Nanobody substitutions against a ricin B lectin domain-containing protein

The starting design was a 117-residue nanobody, modelled against a ricin B lectin domain-containing protein from Flavobacteriaceae and sitting across a patch of its strands and loops. All structures and outcomes here were computed, by predicting each complex and assessing its interface, and none were measured.

Target sequence: MKTTNLIIKAFNDTNYCWEAFPSTKNEEIAMNTYDPENQDQKWTIIDSKITINTKNQGAKVAESYPNNNRLETSNNHPNDVDQVFNFQHVKGQDSNVYFISCNTKNQGLLYVYGNSKNHQGIGLREYNHSDTELYWVIE

Starting nanobody: QVQLAESGGGLVQPGGSLRLSCSASGGTDLPNYMGWYRQAPGKQRELVASIFVTNIVVTNYADSVKGRFTISRDNVEKRVYLEMNNLKPEDTAVYYCNAVDEGGRYWGQGTQVTVSS

Predicted complex (target, then binder):
């Protein structure tokens, strides 16, 4: 898998991808329309962390917030398991299609989904192999 | 289908130790995710410890058990263990084994742990 300058696109509509919104109160990670010039859509995987150098707030990592059903950008904390993500190929799909999961501290193993109806929300839910909202195209 | 069976529960005095075991049987390898949850009367089920194995191994412990409990797995025997040391009355609960694989999430039937003088 490529590990730098990654675009994490929704399988259900590859016009949408992860974007960091570090100017919001919660520094939410959500989906927005793909823009190849947008630095806040370019991620790097380092030591199983999904890192980003945001335009306005510098270096951050993705973090799971299961109680709030979202991902946020946060400062890196080396021992925070909520900042550690696993990437597993989705069987039956192209080689660049992955499940993205986190063994969260308080709620156990959860998978990142993208809301295919609103094209914005990113959250966490239980594994389901047939749930295409859990599928991510990583380029 | 994975089937999970817990053993090793019982009655123990405060400060004592128990080792819980969970066997996984069925048509798959030991699932990549294995966890121990517990539920005390009148409380919600809570995660106690978990281990998730992919290209990396991520283990978790609830703050209340960290340093006292240890999760481990045996891929050959298809078992996961919870070693519980320095047990306290507040550890009293039914302990459930949990697994996740490609077929979904599976639960055992639970084993009672009672910590009482």
């Amino acid at each position: 898998m490529k590990t730098t300058n990654l675009i994490i696109k929704a399988f259900n509509d590859t016009n949408y991808c992860w974007e960091a919104f570090p100017s919001t109160k919660n520094e939410e990670i959500a989906m927005n329309t793909y823009d190849p010039e947008n630095q806040d859509q370019k991620w790097t995987i380092i030591d199983s962390k999904i890192t980003i150098n945001t335009k306005n707030q510098g270096a951050k990592v993705a973090e799971s917030y299961p109680n709030n059903n979202r991902l946020e950008t946060s400062n890196n904390h080396p021992n925070d398991v909520d900042q550690v993500f696993n990437f597993q190929h989705v069987k039956g799909q192209d080689s660049n299609v992955y499940f993205i999961s986190c063994n969260t501290k308080n709620q156990g193993l959860l998978y990142v989904y993208g809301n295919s109806k609103n094209h914005q929300g990113i959250g966490l839910r239980e594994y389901n192999h047939s749930d295409t909202e859990l599928y991510w195209v990583i380029e | 289908q994975v089937q999970l069976a817990e053993s090793g529960g019982g009655l123990v005095q405060p400060g004592g130790s128990l080792r819980l075991s969970c066997s996984a049987s069925g048509g798959t390898d030991l699932p990549n995710y294995m966890g121990w949850y517990r539920q005390a009367p009148g409380k919600q089920r809570e995660l106690v410890a978990s281990i998730f194995v992919t290209n990396i191994v991520v283990t978790n412990y609830a703050d209340s058990v960290k340093g006292r409990f240890t999760i481990s797995r045996d891929n050959v025997e298809k078992r996961v263990y919870l070693e519980m040391n320095n047990l306290k009355p507040e550890d009293t609960a039914v302990y459930y084994c949990n697994a996740v694989d490609e077929g979904g999430r599976y639960w055992g039937q639970g084993t009672q742990v009672t910590v009482s003088s």

Residues are numbered sequentially along each chain, without an antibody numbering scheme. The nanobody's CDR2 lay over target Val81, Asn86, Gln88 and Asn103, while its Tyr33, Phe52 and Val100 gathered around target Leu109. Framework residues Asn60 and Asp63 met target Lys105, and CDR3 formed salt bridges to target Lys91 and Glu126. This design was the first baseline, meaning the best so far, from which each mutant was made and against which it was judged.

The first mutant had methionine in place of Tyr33, asparagine in place of Ile51 and valine in place of Asp101. Tyr33 had packed against target Asn103 and Leu109, while Ile51 only grazed target Asn103 and Asp101 target Tyr127. The mutant underperformed badly in silico and could not be placed confidently on the target. Losing the aromatic ring may have mattered, but the three effects could not be separated.

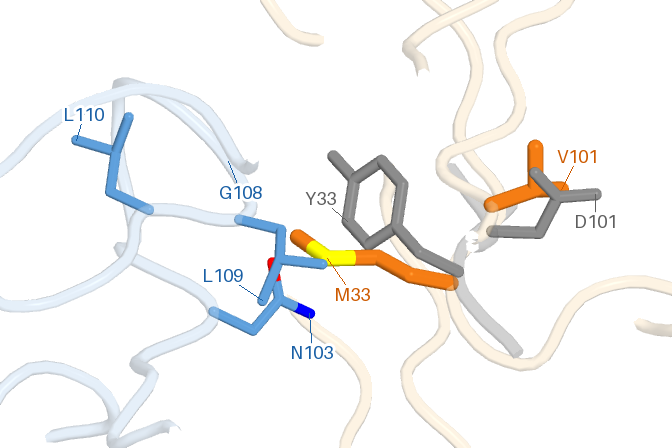
Methionine at 33 and valine at 101, overlaid on the earlier pose near target Asn103, Gly108, Leu109 and Leu110, with old side chains gray, new ones orange and target residues blue. These views use one predicted model apiece and draw its polar contacts as dashes; the text counts only contacts that most of the models share.

Next came valine in place of Ile56, a CDR2 residue that rested against target Asn86. This was predicted to be damaging, and no reliable pose emerged. Valine is one carbon shorter, so the extra reach of isoleucine probably helped seat the loop.

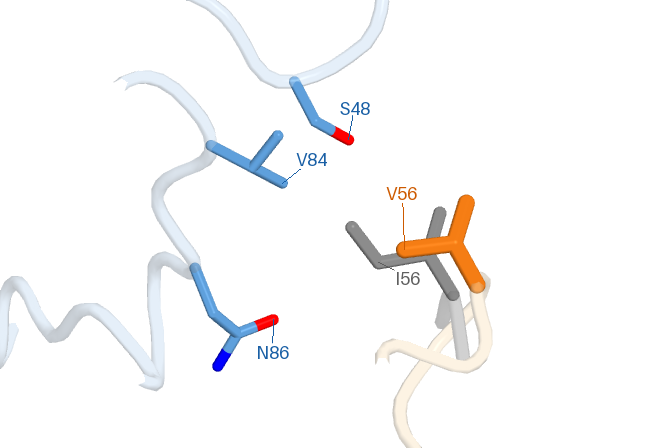
Valine in place of Ile56, with target Ser48, Val84 and Asn86.

Another mutant combined asparagine in place of Tyr33, lysine in place of Glu102 and phenylalanine in place of Arg105. Besides the tyrosine's packing, these positions supplied both CDR3 salt bridges, Glu102 to target Lys91 and Arg105 to target Glu126. Arg105 also hydrogen-bonded to the backbone of target Leu109. The combination was expected to reduce affinity sharply, and its placement was uncertain. Reversing one charge and removing another plausibly spoiled the electrostatic match, though the lost ring could have contributed too.

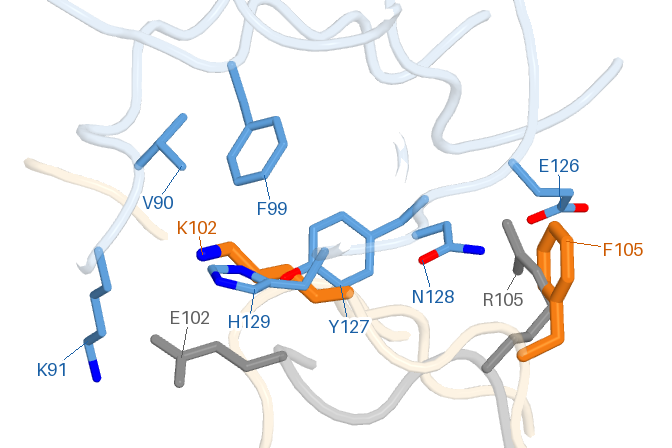
Lysine at 102 and phenylalanine at 105, overlaid on the earlier pose near target Lys91, Glu126 and Tyr127.

Glycine was then tried in place of Thr54, which hydrogen-bonded to target Asn86 and packed against it and target Gln88. This mutant outperformed the starting design in silico and became the baseline. The glycine itself hardly touched the target, but its neighbour Asn55 now packed against target Asn86 and hydrogen-bonded to it, including through the backbone. Glycine allows backbone angles that other residues find costly, and it may have let the loop turn to present Asn55.

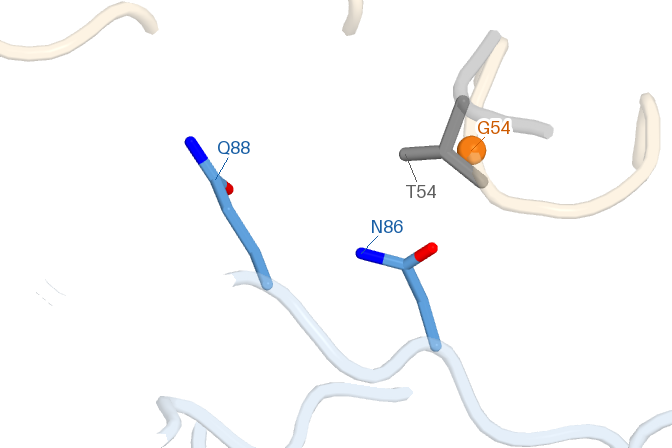
Glycine in place of Thr54, with target Asn86 and Gln88.

The following mutant carried threonine in place of Tyr33, valine in place of Ile51 and valine in place of Gly54. Tyr33 now lay against target Asn103, Gly108 and Leu109, while Ile51 and Gly54 only brushed target Asn103 and Asn86, respectively. It was predicted to be severely damaging, and no dependable pose was found. A smaller residue at 33 or a stiffer backbone at 54 could each have been responsible.

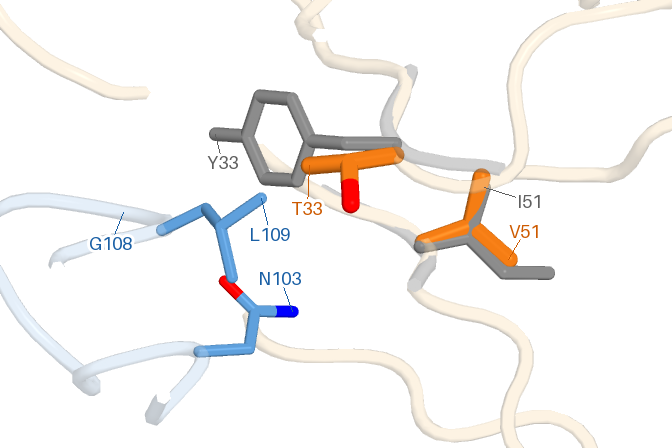
Threonine at 33 and valine at 51, overlaid on the earlier pose near target Asn103, Gly108 and Leu109.

Aspartate in place of Gly54 put a negative charge where there had been only faint contact with target Asn86. The mutant fell far short of the baseline in silico and lacked a convincing pose. The added side chain may have disturbed the loop shape that brought Asn55 to the target.

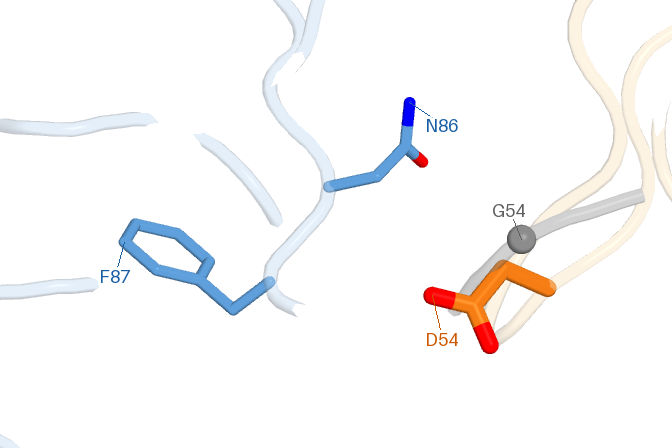
Aspartate in place of Gly54, with target Asn86 and Phe87.

Serine in place of Gly54 offered a small, neutral side chain at the same spot beside target Asn86. A large drop in affinity was predicted, again without a trustworthy pose, so charge was unlikely to be the whole explanation for aspartate. Size alone did not explain it either, since the larger threonine had worked in the starting design. Threonine perhaps compensated with contacts of its own that serine and aspartate could not reproduce.

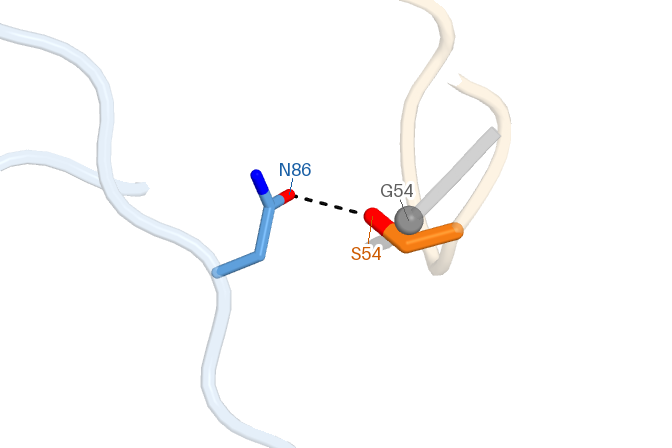
Serine in place of Gly54, with target Asn86.

One mutant altered CDR2 with lysine in place of Asn55, valine in place of Ile56 and methionine in place of Thr59. Asn55 had hydrogen-bonded to target Asn86 and the backbone of target Phe87, Ile56 now packed against target Ser48 and Val84, and Thr59 skimmed target Val81. The set underperformed in silico. Lys55 only grazed target Ser48 and Asn86, Val56 barely reached the isoleucine's partners, and Met59 made no lasting contact. Arg105 also stopped packing against target Glu126. The looser fit of CDR2 was a likely cause, though no single substitution could be blamed.

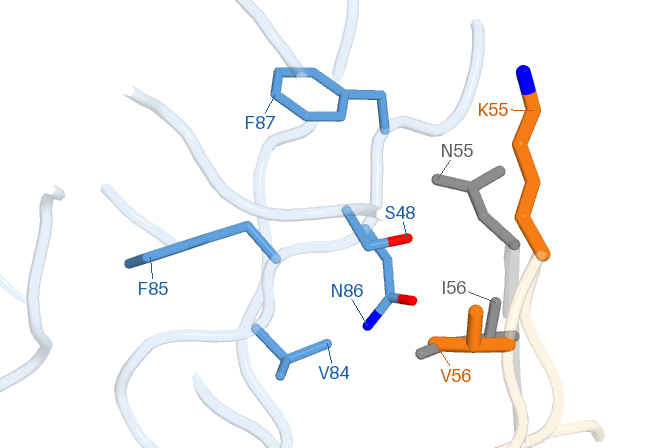
Lysine at 55 and valine at 56, with target Ser48, Val84, Asn86 and Phe87.

Aspartate in place of Phe52, arginine in place of Asn55 and isoleucine in place of Arg105 were tested together. Phe52 had spanned target Asn86, Asn103 and Leu109, Asn55 bonded to target Asn86 and Phe87, and Arg105 held target Glu126 and the Leu109 backbone. Computed affinity fell steeply, and the nanobody had no well-defined position. Aromatic packing, hydrogen bonding and a salt bridge were all at stake, so the cause remained unresolved.

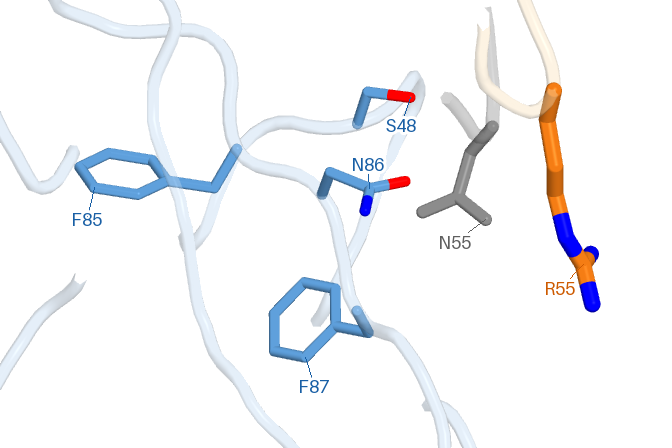
Arginine at 55, overlaid on the earlier pose near target Ser48, Phe85, Asn86 and Phe87.

Leucine in place of Asn55 changed only the residue that hydrogen-bonded to target Asn86 and Phe87. It was predicted to be highly damaging and gave no reliable pose. Leucine is similar in shape to asparagine, but its side chain cannot hydrogen-bond. Together with the lysine and arginine mutants, this suggested that the site favored a short polar amide.

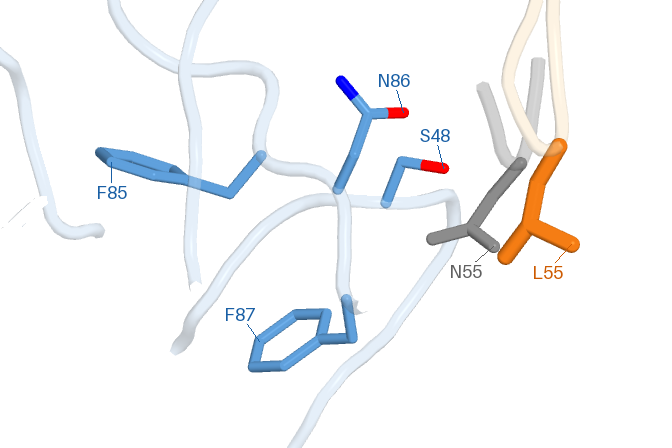
Leucine in place of Asn55, with target Ser48, Phe85, Asn86 and Phe87.

At the base of CDR2, threonine was put in place of Ser50, which hydrogen-bonded to target Asn103. The substitution was expected to enhance affinity, and it joined Gly54 in the baseline. Thr50 kept the hydrogen bond, while Arg105 lost its packing against target Glu126. The contacts did not explain the gain, although a branched side chain may have held the hydroxyl more steadily.

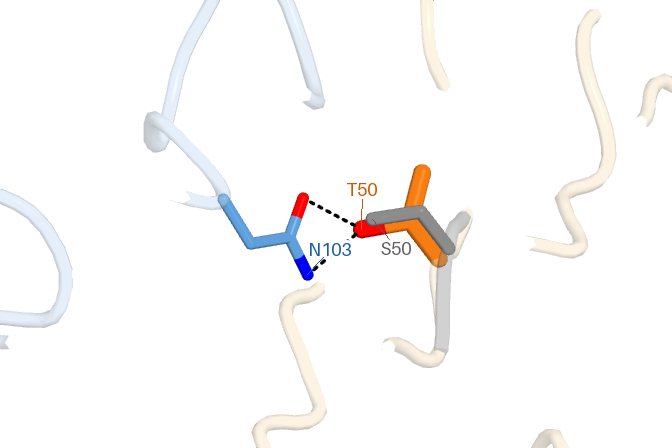
Threonine in place of Ser50, with target Asn103.

In CDR3, asparagine went in place of Glu102, which in this baseline only brushed target Tyr127. The mutant underperformed by a wide margin in silico. Asn102 lay near target Gln88, Tyr127 and His129 but engaged none of them firmly. Since the glutamate had made little contact too, the size of the loss had no clear explanation.

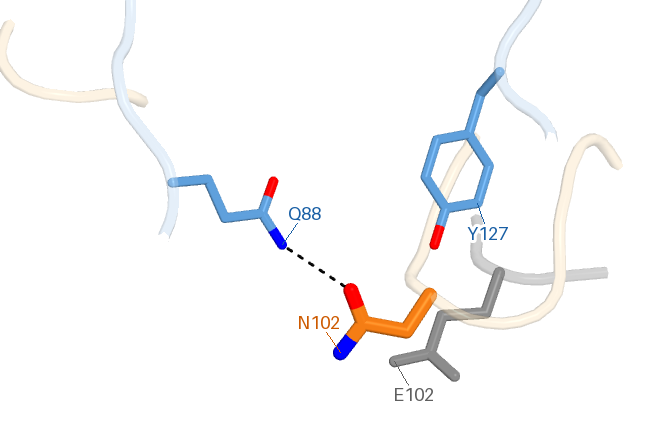
Asparagine in place of Glu102, with target Gln88 and Tyr127.

Serine in place of Thr28 changed a CDR1 position with no consistent target contact. It was predicted to be tolerated, with essentially no change, and the baseline was retained. The serine also stayed clear of the target, which probably explained the indifference.

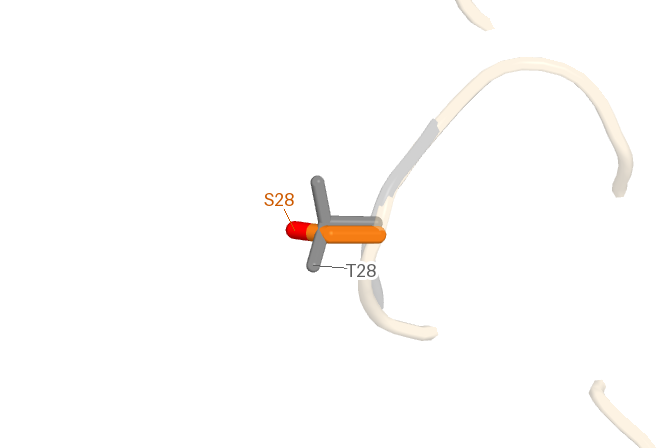
Serine in place of Thr28, with no target residue close enough to draw.

A further mutant had arginine in place of Thr50, tyrosine in place of Glu102 and threonine in place of Arg105. Thr50 had bonded to target Asn103, Glu102 had grazed target Tyr127, and Arg105 had paired with target Glu126. Affinity was expected to fall greatly, and the pose could not be established. Arginine may have been too long for a site that suited serine and threonine, and the salt bridge was no longer possible, but neither effect was isolated.

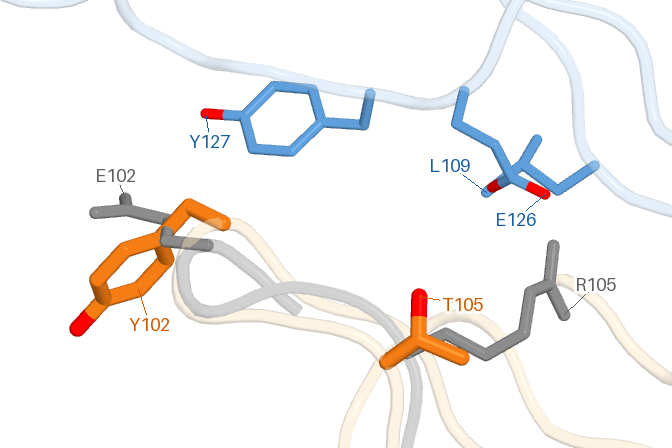
Tyrosine at 102 and threonine at 105, overlaid on the earlier pose near target Leu109, Glu126 and Tyr127.

Tryptophan in place of Thr59, asparagine in place of Glu102 and phenylalanine in place of Gly103 came next. Thr59 and Glu102 had lightly touched target Val81 and Tyr127, respectively, and Gly103 had no steady partner. The trio was predicted to be advantageous, and all three entered the baseline. Asn102 now hydrogen-bonded to target Gln88 and made a backbone hydrogen bond with target Tyr127, while Trp59 only skimmed target Val81 and Phe103 target Tyr127. Because asparagine alone had done so poorly, its effect appeared to depend on its companions. Replacing the adjacent glycine may have shaped CDR3 for those bonds, but a role for the tryptophan could not be excluded.

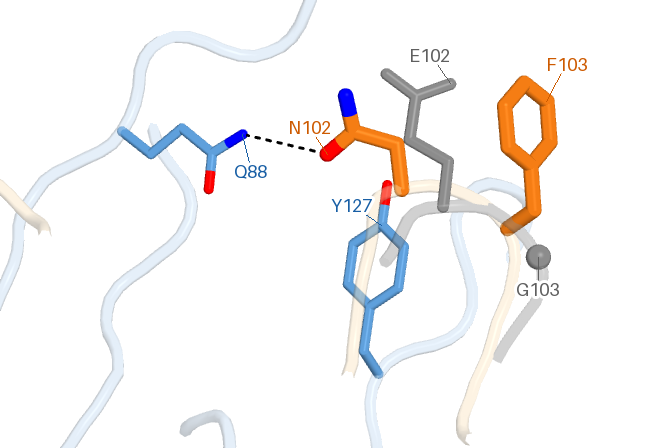
Asparagine at 102 and phenylalanine at 103, with target Gln88 and Tyr127.

Valine was tried in place of Met34, a CDR1 residue without a stable target contact. The mutant performed about as well as the baseline in silico and was not carried forward. Valine made no steady contact either, consistent with a side chain that usually faces the nanobody's core.

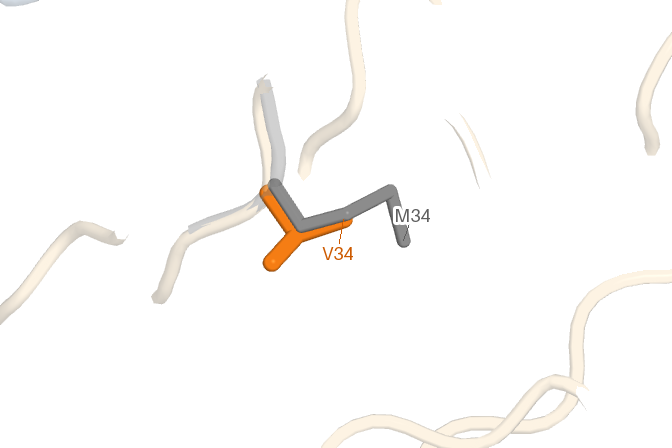
Valine in place of Met34, with no target residue near enough to show.

The best design overall therefore carried Thr50, Gly54, Trp59, Asn102 and Phe103. It far outperformed the starting design in silico, and its interface was predicted with confidence.

Final nanobody: QVQLAESGGGLVQPGGSLRLSCSASGGTDLPNYMGWYRQAPGKQRELVATIFVGNIVVWNYADSVKGRFTISRDNVEKRVYLEMNNLKPEDTAVYYCNAVDNFGRYWGQGTQVTVSS

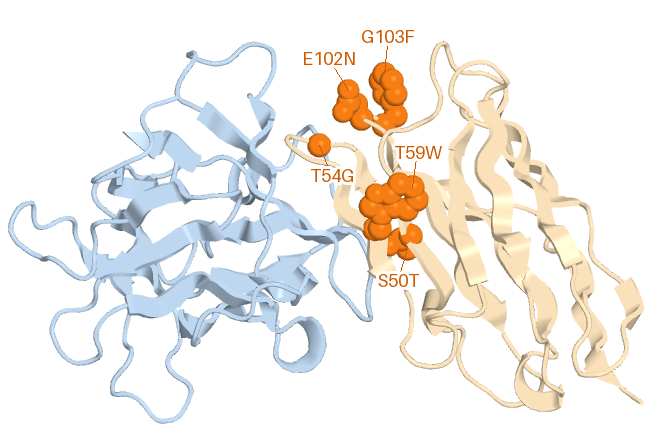
The whole final complex, with the target pale blue, the nanobody pale orange and the side chains that differ from the start as orange spheres.

Against this target, the predictions favored a closely fitted CDR2. That meant a small hydroxyl side chain at 50, preferably threonine, for target Asn103, glycine at 54, asparagine at 55 for target Asn86 and the Phe87 backbone, and isoleucine at 56 against target Ser48 and Val84. Asparagine at 102 reached target Gln88 and Tyr127, but was favored only alongside Trp59 and Phe103.

The modelled interface also rested on nonpolar packing around target Leu109 from Tyr33, Phe52 and Val100, on Val58 against target Val81 and Asn103, on Asn60 and Asp63 at target Lys105, and on the positive charge of Arg105 at target Glu126. None of these was changed alone, but every mutant that replaced Tyr33, Phe52 or Arg105 fared much worse. The predictions argued against serine or aspartate at 54, leucine and probably long basic residues at 55, and shortening Ile56, while conservative changes at 28 and 34 made little difference.